Q: The target is a DUF1573 domain-containing protein from Algoriphagus.

Target sequence: MKKYYSYLFFALSVLLLSYAIYHRFFKDDIYDPLEGVELTTVSISKRNINLGEVGKREEARGEFFVKNTGSNDLIITNVEVSCTCSSAALLDNKISPNDSISIKVNYNKKLPSYFYSDVLVHGNFPGSPEILSFEGIYNGNDLESPD

Starting minibinder: DPIIIILEIILAAFEEILEMMREYMEAIGERGGEGSEEIQERLREMRRELIRMREFLRRRLPQLERELAA

Predicted complex (target, then binder):
Amino acid sequence: MKKYYSYLFFALSVLLLSYAIYHRFFKDDIYDPLEGVELTTVSISKRNINLGEVGKREEARGEFFVKNTGSNDLIITNVEVSCTCSSAALLDNKISPNDSISIKVNYNKKLPSYFYSDVLVHGNFPGSPEILSFEGIYNGNDLESPD
Amino acid sequence: DPIIIILEIILAAFEEILEMMREYMEAIGERGGEGSEEIQERLREMRRELIRMREFLRRRLPQLERELAA
């Protein structure tokens, strides 16, 4: 019990120190994700998908749309999912100006659960990665066969 | 190198904090209740900022290691 409070206090102290360091030393948002690749801009209409309660696991999926709003090709270098409970798929990693691509996300666990996943989309745009979220409740009704 | 070690410790702390936040968000999501949606939205925003800080460190740490090895 007393050790747990010490860990909590230490974790909070590290967080505050990191926040101060971040603001003090890393104030510009300029990044160098790809050598030799010109930057573009993106627009994402919906950053959080909450499915609410889903009864069938195949319905526990969502789709994010990323639009290239700049003048150069959008190159998506990586799509990272923060939880092994979910996976993300991308059909193409190079998107022409004014075009859009979908990122399909699925919940993959067999057991009923509330799930929350971050989807990090890395690319040649300012503020990369874009951080999206996918959540819901799989209630497992499809596991209870009507037989 | 002490700077590399400190940054690795900070990165590990970010990973632990983010995992604890995810577990807490899942507990609130299962329980529901009045005001839970507002709390969850606040937590999503805080989590996004922490993830941005972690990603910055993930990018900078290999760069610093290469510079020190040169």

A: Every structure and binding outcome here is computed; none has been measured.

Q: The binder's Gln40, in helix 2, hydrogen-bonds to the target's Tyr114. What does Q40I do to the interaction?

A: It is predicted to tighten it, and becomes the current lead. Ile40 packs against Tyr114, suggesting that this ring prefers a nonpolar partner, although several other contacts also change.

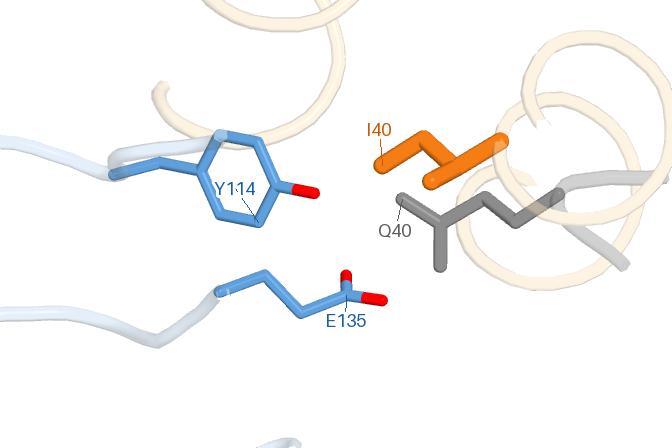
Q40I beside the target's Tyr114 and Glu135, with the old side chain gray, the new one orange and target residues blue. The close-ups each come from a single predicted structure, whose polar contacts are dashed; the text follows the consensus of the predictions, so the two can differ.

Q: Ile51, in the same helix, rests on the target's Asp118, Leu120 and Ile131. Does I51N outperform the current lead?

A: No, it is predicted to do far worse. Asn51 hydrogen-bonds to Asp118 and keeps Ile131 but loses Leu120. One polar bond probably cannot repay the lost hydrophobic packing.

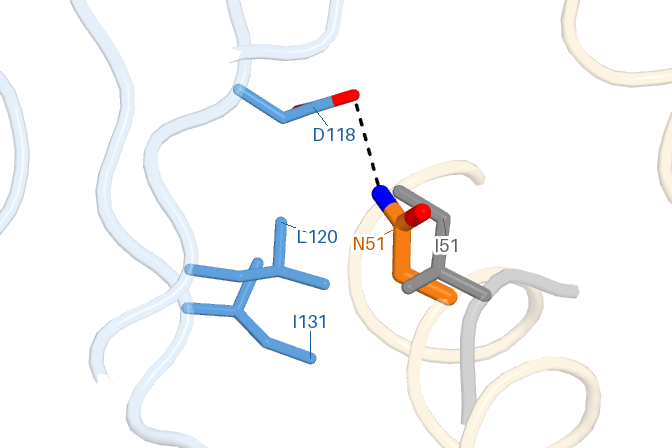
I51N with the target's Asp118, Leu120 and Ile131.

Q: The binder's Glu55 lies against the target's Leu120 and Pro129, near the like-charged Glu80. If we swap in E55D, does the hold change?

A: Yes, the modelled hold weakens. Asp55 keeps only Pro129, and the binder shifts. Glutamate's reach to Leu120 seems worth the nearby repulsion.

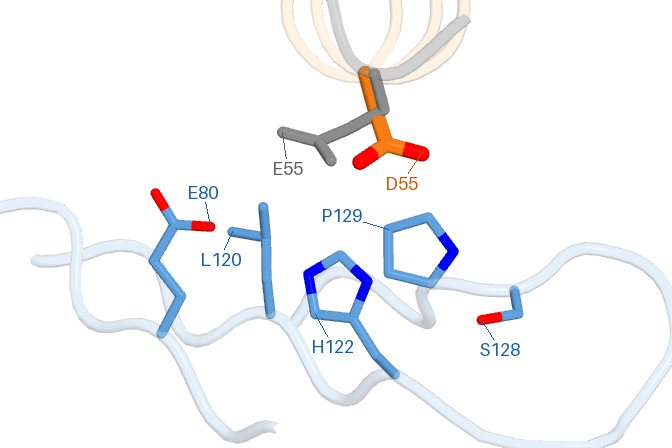
E55D near the target's Glu80, Leu120 and Pro129.

Q: Met25, in helix 1, packs against the target's Tyr116. Would M25E tighten or loosen the grip?

A: The prediction is a much looser grip, with no reliable placement of the binder. New contacts therefore cannot be read, but a charge plausibly suits the aromatic ring poorly.

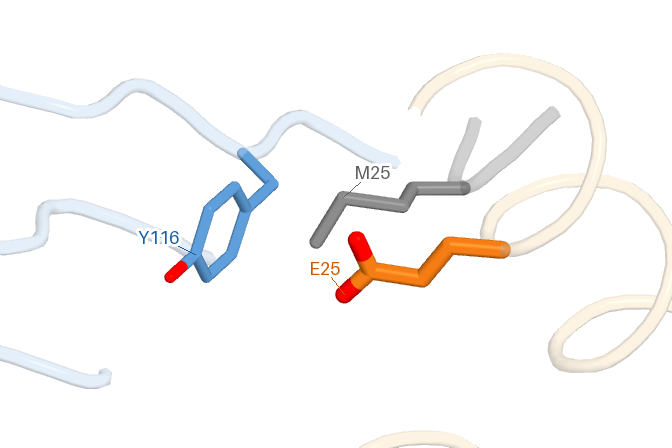
M25E beside the target's Tyr116.

Q: Glu30, also in helix 1, only grazes the target's Pro112, Ser113 and Tyr114. Does E30N cost us anything?

A: No, predicted binding improves, and this becomes the current lead. Asn30 hydrogen-bonds to Ser113 and the backbone of Tyr114, while packing on that tyrosine. A short, neutral amide appears well matched to this strand.

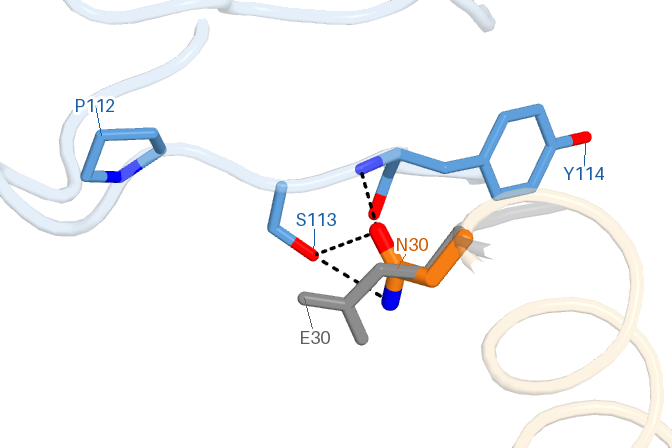
E30N with the target's Pro112, Ser113 and Tyr114.

Q: The binder's Arg60, in helix 2, has no lasting contact with the target. What does R60K do?

A: Nothing notable is predicted, so the lead stays. Lys60 keeps the charge and is equally unengaged.

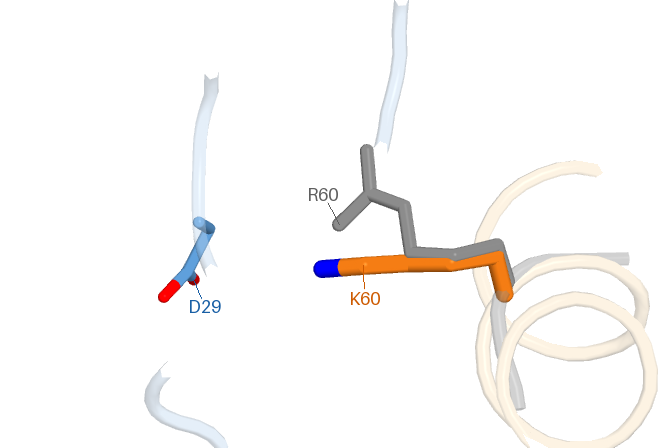
R60K near the target's Asp29.

Q: The binder's Glu26 brushes the target's Cys83 and Tyr114. Its Arg48 packs on the target's Ile131 and hydrogen-bonds to that residue's backbone, close to the target's positive Arg47. Does E26V with R48V outperform the lead?

A: Yes, computed binding improves, and both replacements join the current lead. Val26 packs on Tyr114, while Val48 keeps Ile131 but sheds the hydrogen bond and the like-charge encounter. Added nonpolar contact or reduced repulsion could explain the gain, so neither replacement can be credited alone.

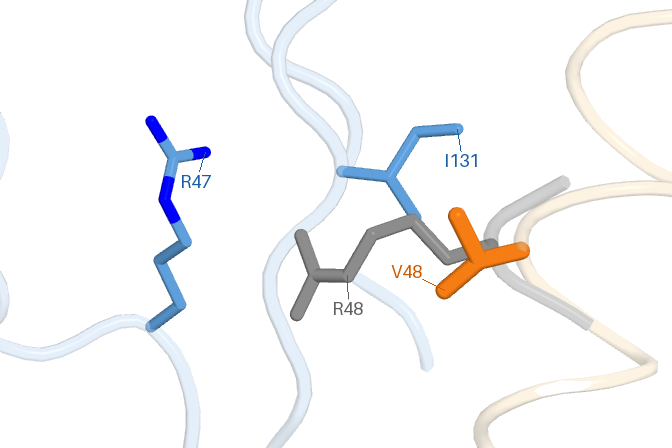
R48V with the target's Arg47 and Ile131.

Q: The binder's Arg22 touches the target's Cys83, and its Arg44 lies against the target's Asn48 and Tyr116. With R22N and R44K together, does it hold on differently?

A: Not really, by prediction, and neither is kept. Asn22 hydrogen-bonds to the backbone of Tyr116, while Lys44 packs on that residue and forms a salt bridge with the target's Glu135. The Cys83 and Asn48 contacts go, as does Val26's packing on Tyr114, so gains and losses may cancel.

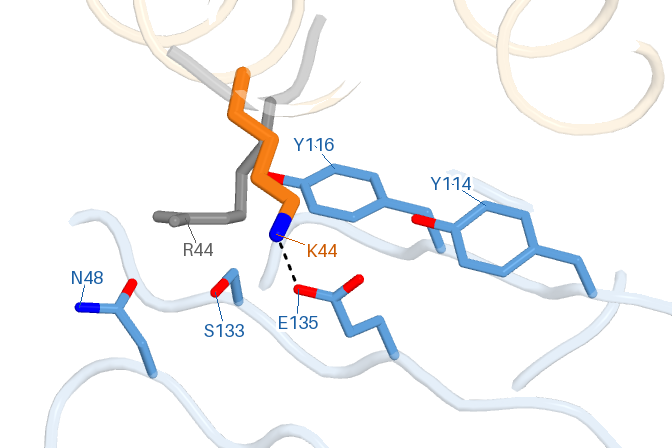
R44K among the target's Asn48, Tyr116 and Glu135.

Q: Pro62, in helix 2, makes no regular target contact. Would P62Q tighten or loosen the grip?

A: Neither, the predictions suggest, so proline stays. Glutamine generally suits a helix better, but it finds no partner on the target either.

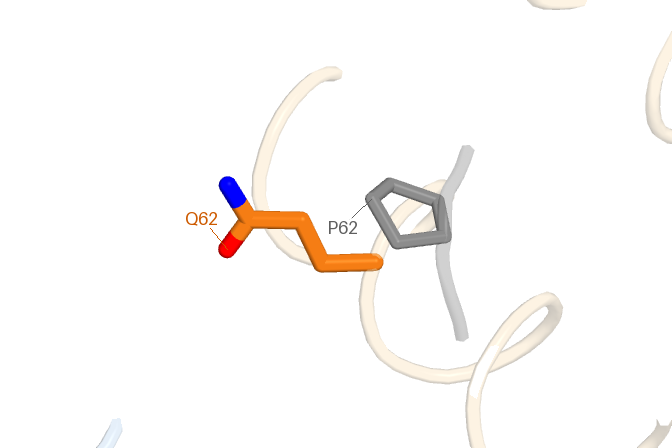
P62Q, with no target residue close enough to draw.

Q: The binder's Arg54 only skims the target's Glu80 and Leu120. Does R54Q cost us anything?

A: Yes, predicted binding drops. Gln54 makes no steady contact. Arg54 forms a salt bridge with Glu80 in some other variants, so its charge may matter more than its light touch suggests.

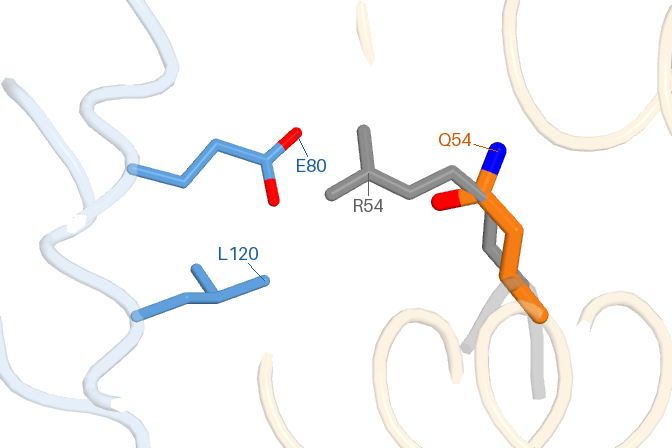
R54Q near the target's Glu80 and Leu120.

Q: The binder's Arg52 makes glancing contact with the target's Ile131. What does R52Y do to the interaction?

A: The modelled interaction holds steady, and the lead is unchanged. Tyr52 packs on Ile131 and hydrogen-bonds to the backbone of the target's Pro129. The contacts do not explain why this brings no gain.

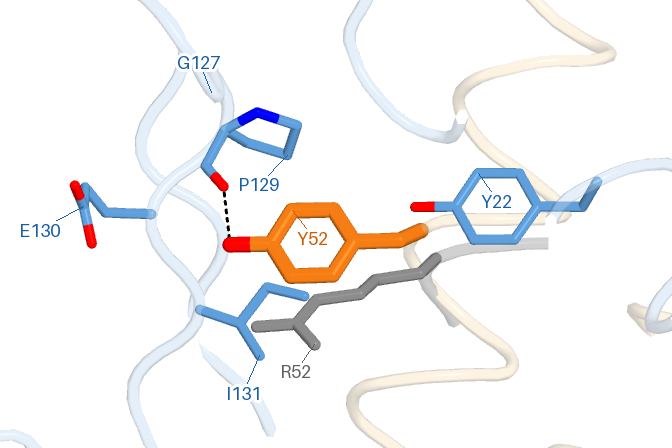
R52Y with the target's Pro129 and Ile131.

Q: Take R22N alone, at the binder position touching the target's Cys83. Does it outperform the lead?

A: No, predicted performance is on par, so arginine stays. Asn22 again bonds to the backbone of the target's Tyr116, and the binder's Val26 again loses Tyr114. It looks like an even trade.

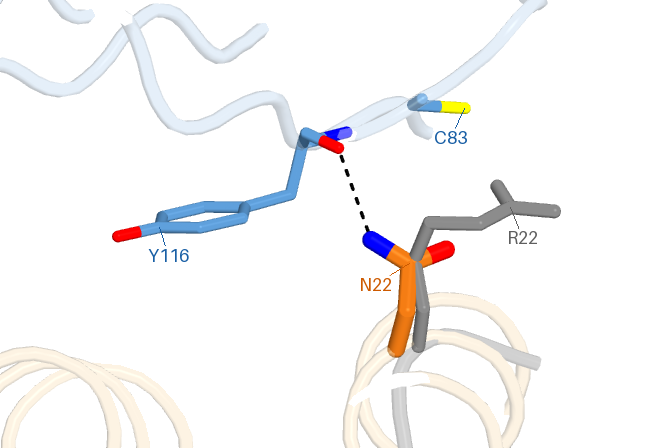
R22N with the target's Cys83 and Tyr116.

Q: The binder's own Arg47 packs on the target's Tyr116 and forms a salt bridge with Asp118. If we swap in R47Y, does the hold change?

A: Yes, the predicted hold is much weaker. Tyr47 touches both residues and hydrogen-bonds to Asp118, but the binder shifts. A rigid, neutral ring apparently cannot substitute for the flexible, positive side chain.

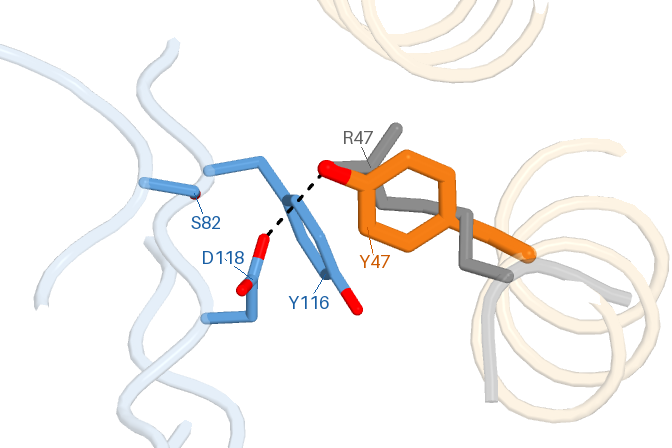
R47Y with the target's Ser82, Tyr116 and Asp118.

Q: Glu16, in helix 1, has no consistent partner on the target. Would E16R tighten or loosen the grip?

A: Neither is expected, and it is not kept. Arg16 also stays out of contact, probably why reversing the charge matters so little.

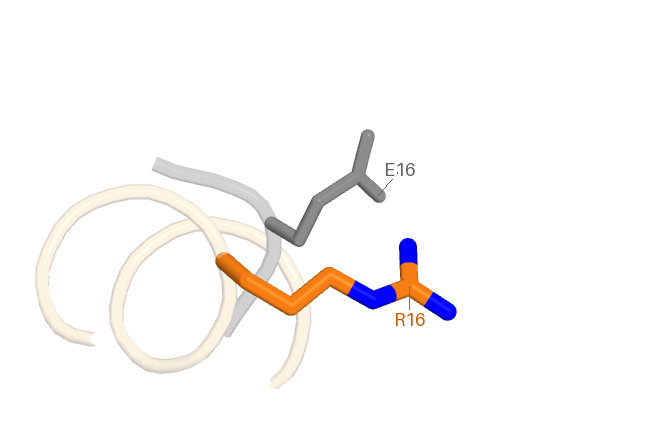
E16R, with no target residue within drawing range.

Q: Glu34, in the binder's loop, has no stable target contact. Does E34P cost us anything?

A: Predicted binding holds, without a gain to carry forward. Pro34 does not engage the target either, and the loop seems to tolerate its stiffness.

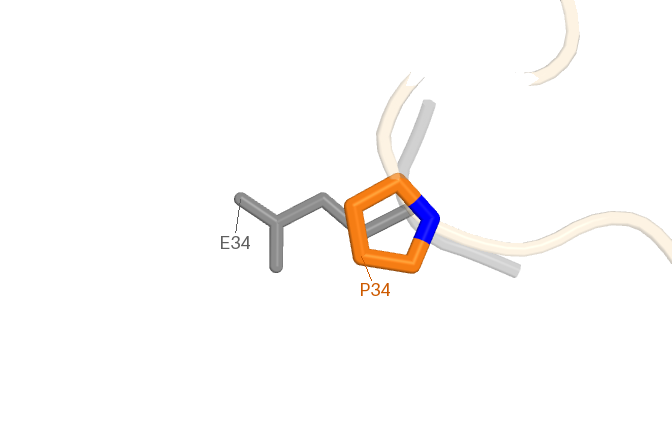
E34P, with no target residue near enough to show.

Q: In the current lead, the binder's Arg60 just brushes the target's Phe26. What does R60Y do?

A: Little changes in computed binding, so the lead stands. Tyr60 merely grazes the target's Ile30. As with lysine, the position seems too peripheral to matter.

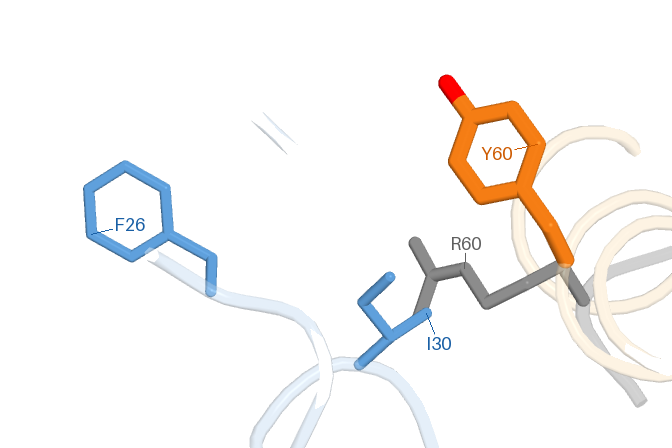
R60Y near the target's Phe26 and Ile30.

Q: Take R44K alone, where the binder's arginine rests on the target's Asn48 and Tyr116. Does it outperform the lead?

A: No, the two are predicted to be level. Lys44 keeps Tyr116 and pairs with the target's Glu135, but loses Asn48, and the binder's Val26 slips off Tyr114. Either long, positive residue appears to serve.

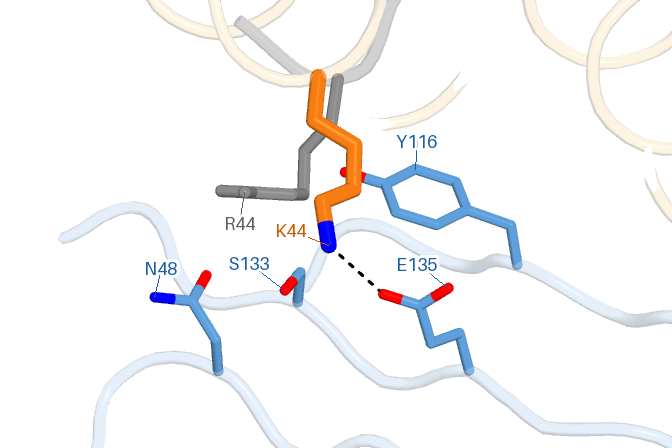
R44K with the target's Asn48, Tyr116 and Glu135.

Q: Which design is best overall?

A: The one carrying Q40I, E30N, E26V and R48V. It is predicted to bind far better than the start, with a confidently modelled interface.

Its sequence: DPIIIILEIILAAFEEILEMMREYMVAIGNRGGEGSEEIIERLREMRVELIRMREFLRRRLPQLERELAA

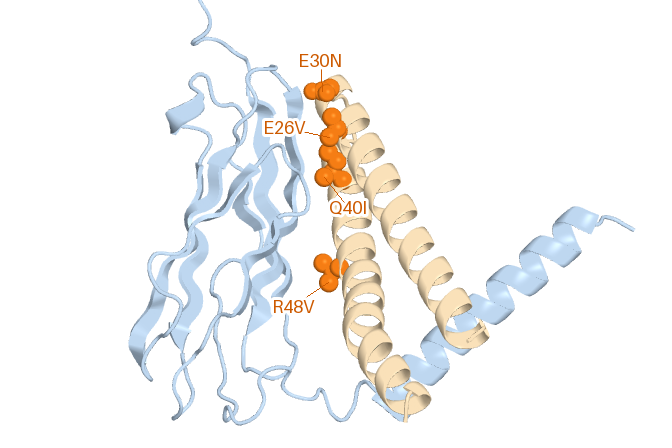
The final complex, with the target pale blue, the binder pale orange and side chains that differ from the start as orange spheres.

Q: What does this target want from a binder?

A: The predictions favor nonpolar cover for its strands: Ile40 on the target's Tyr114, Met25 on Tyr116, and Ile51 across Leu120 and Ile131. Valines at binder positions 26 and 48 fit this pattern, though their benefit is seen only as a pair.

They also favor well-placed polar groups: Asn30 for the target's Ser113 and Tyr114 backbone, positive Arg47 for Asp118, Arg54 near Glu80, and Glu55 long enough to reach Leu120. Binder position 44 takes arginine or lysine. The binder's Met53, Phe56, Arg58 and Arg59 also contact the target, but their importance is untested.

The replacements at binder positions 16, 22, 34, 52, 60 and 62 make little predicted difference. The predictions argue against shortening Glu55 or neutralizing Arg54, and most strongly against a negative charge at 25, a small polar residue at 51, or trading the salt bridge at 47 for an aromatic ring.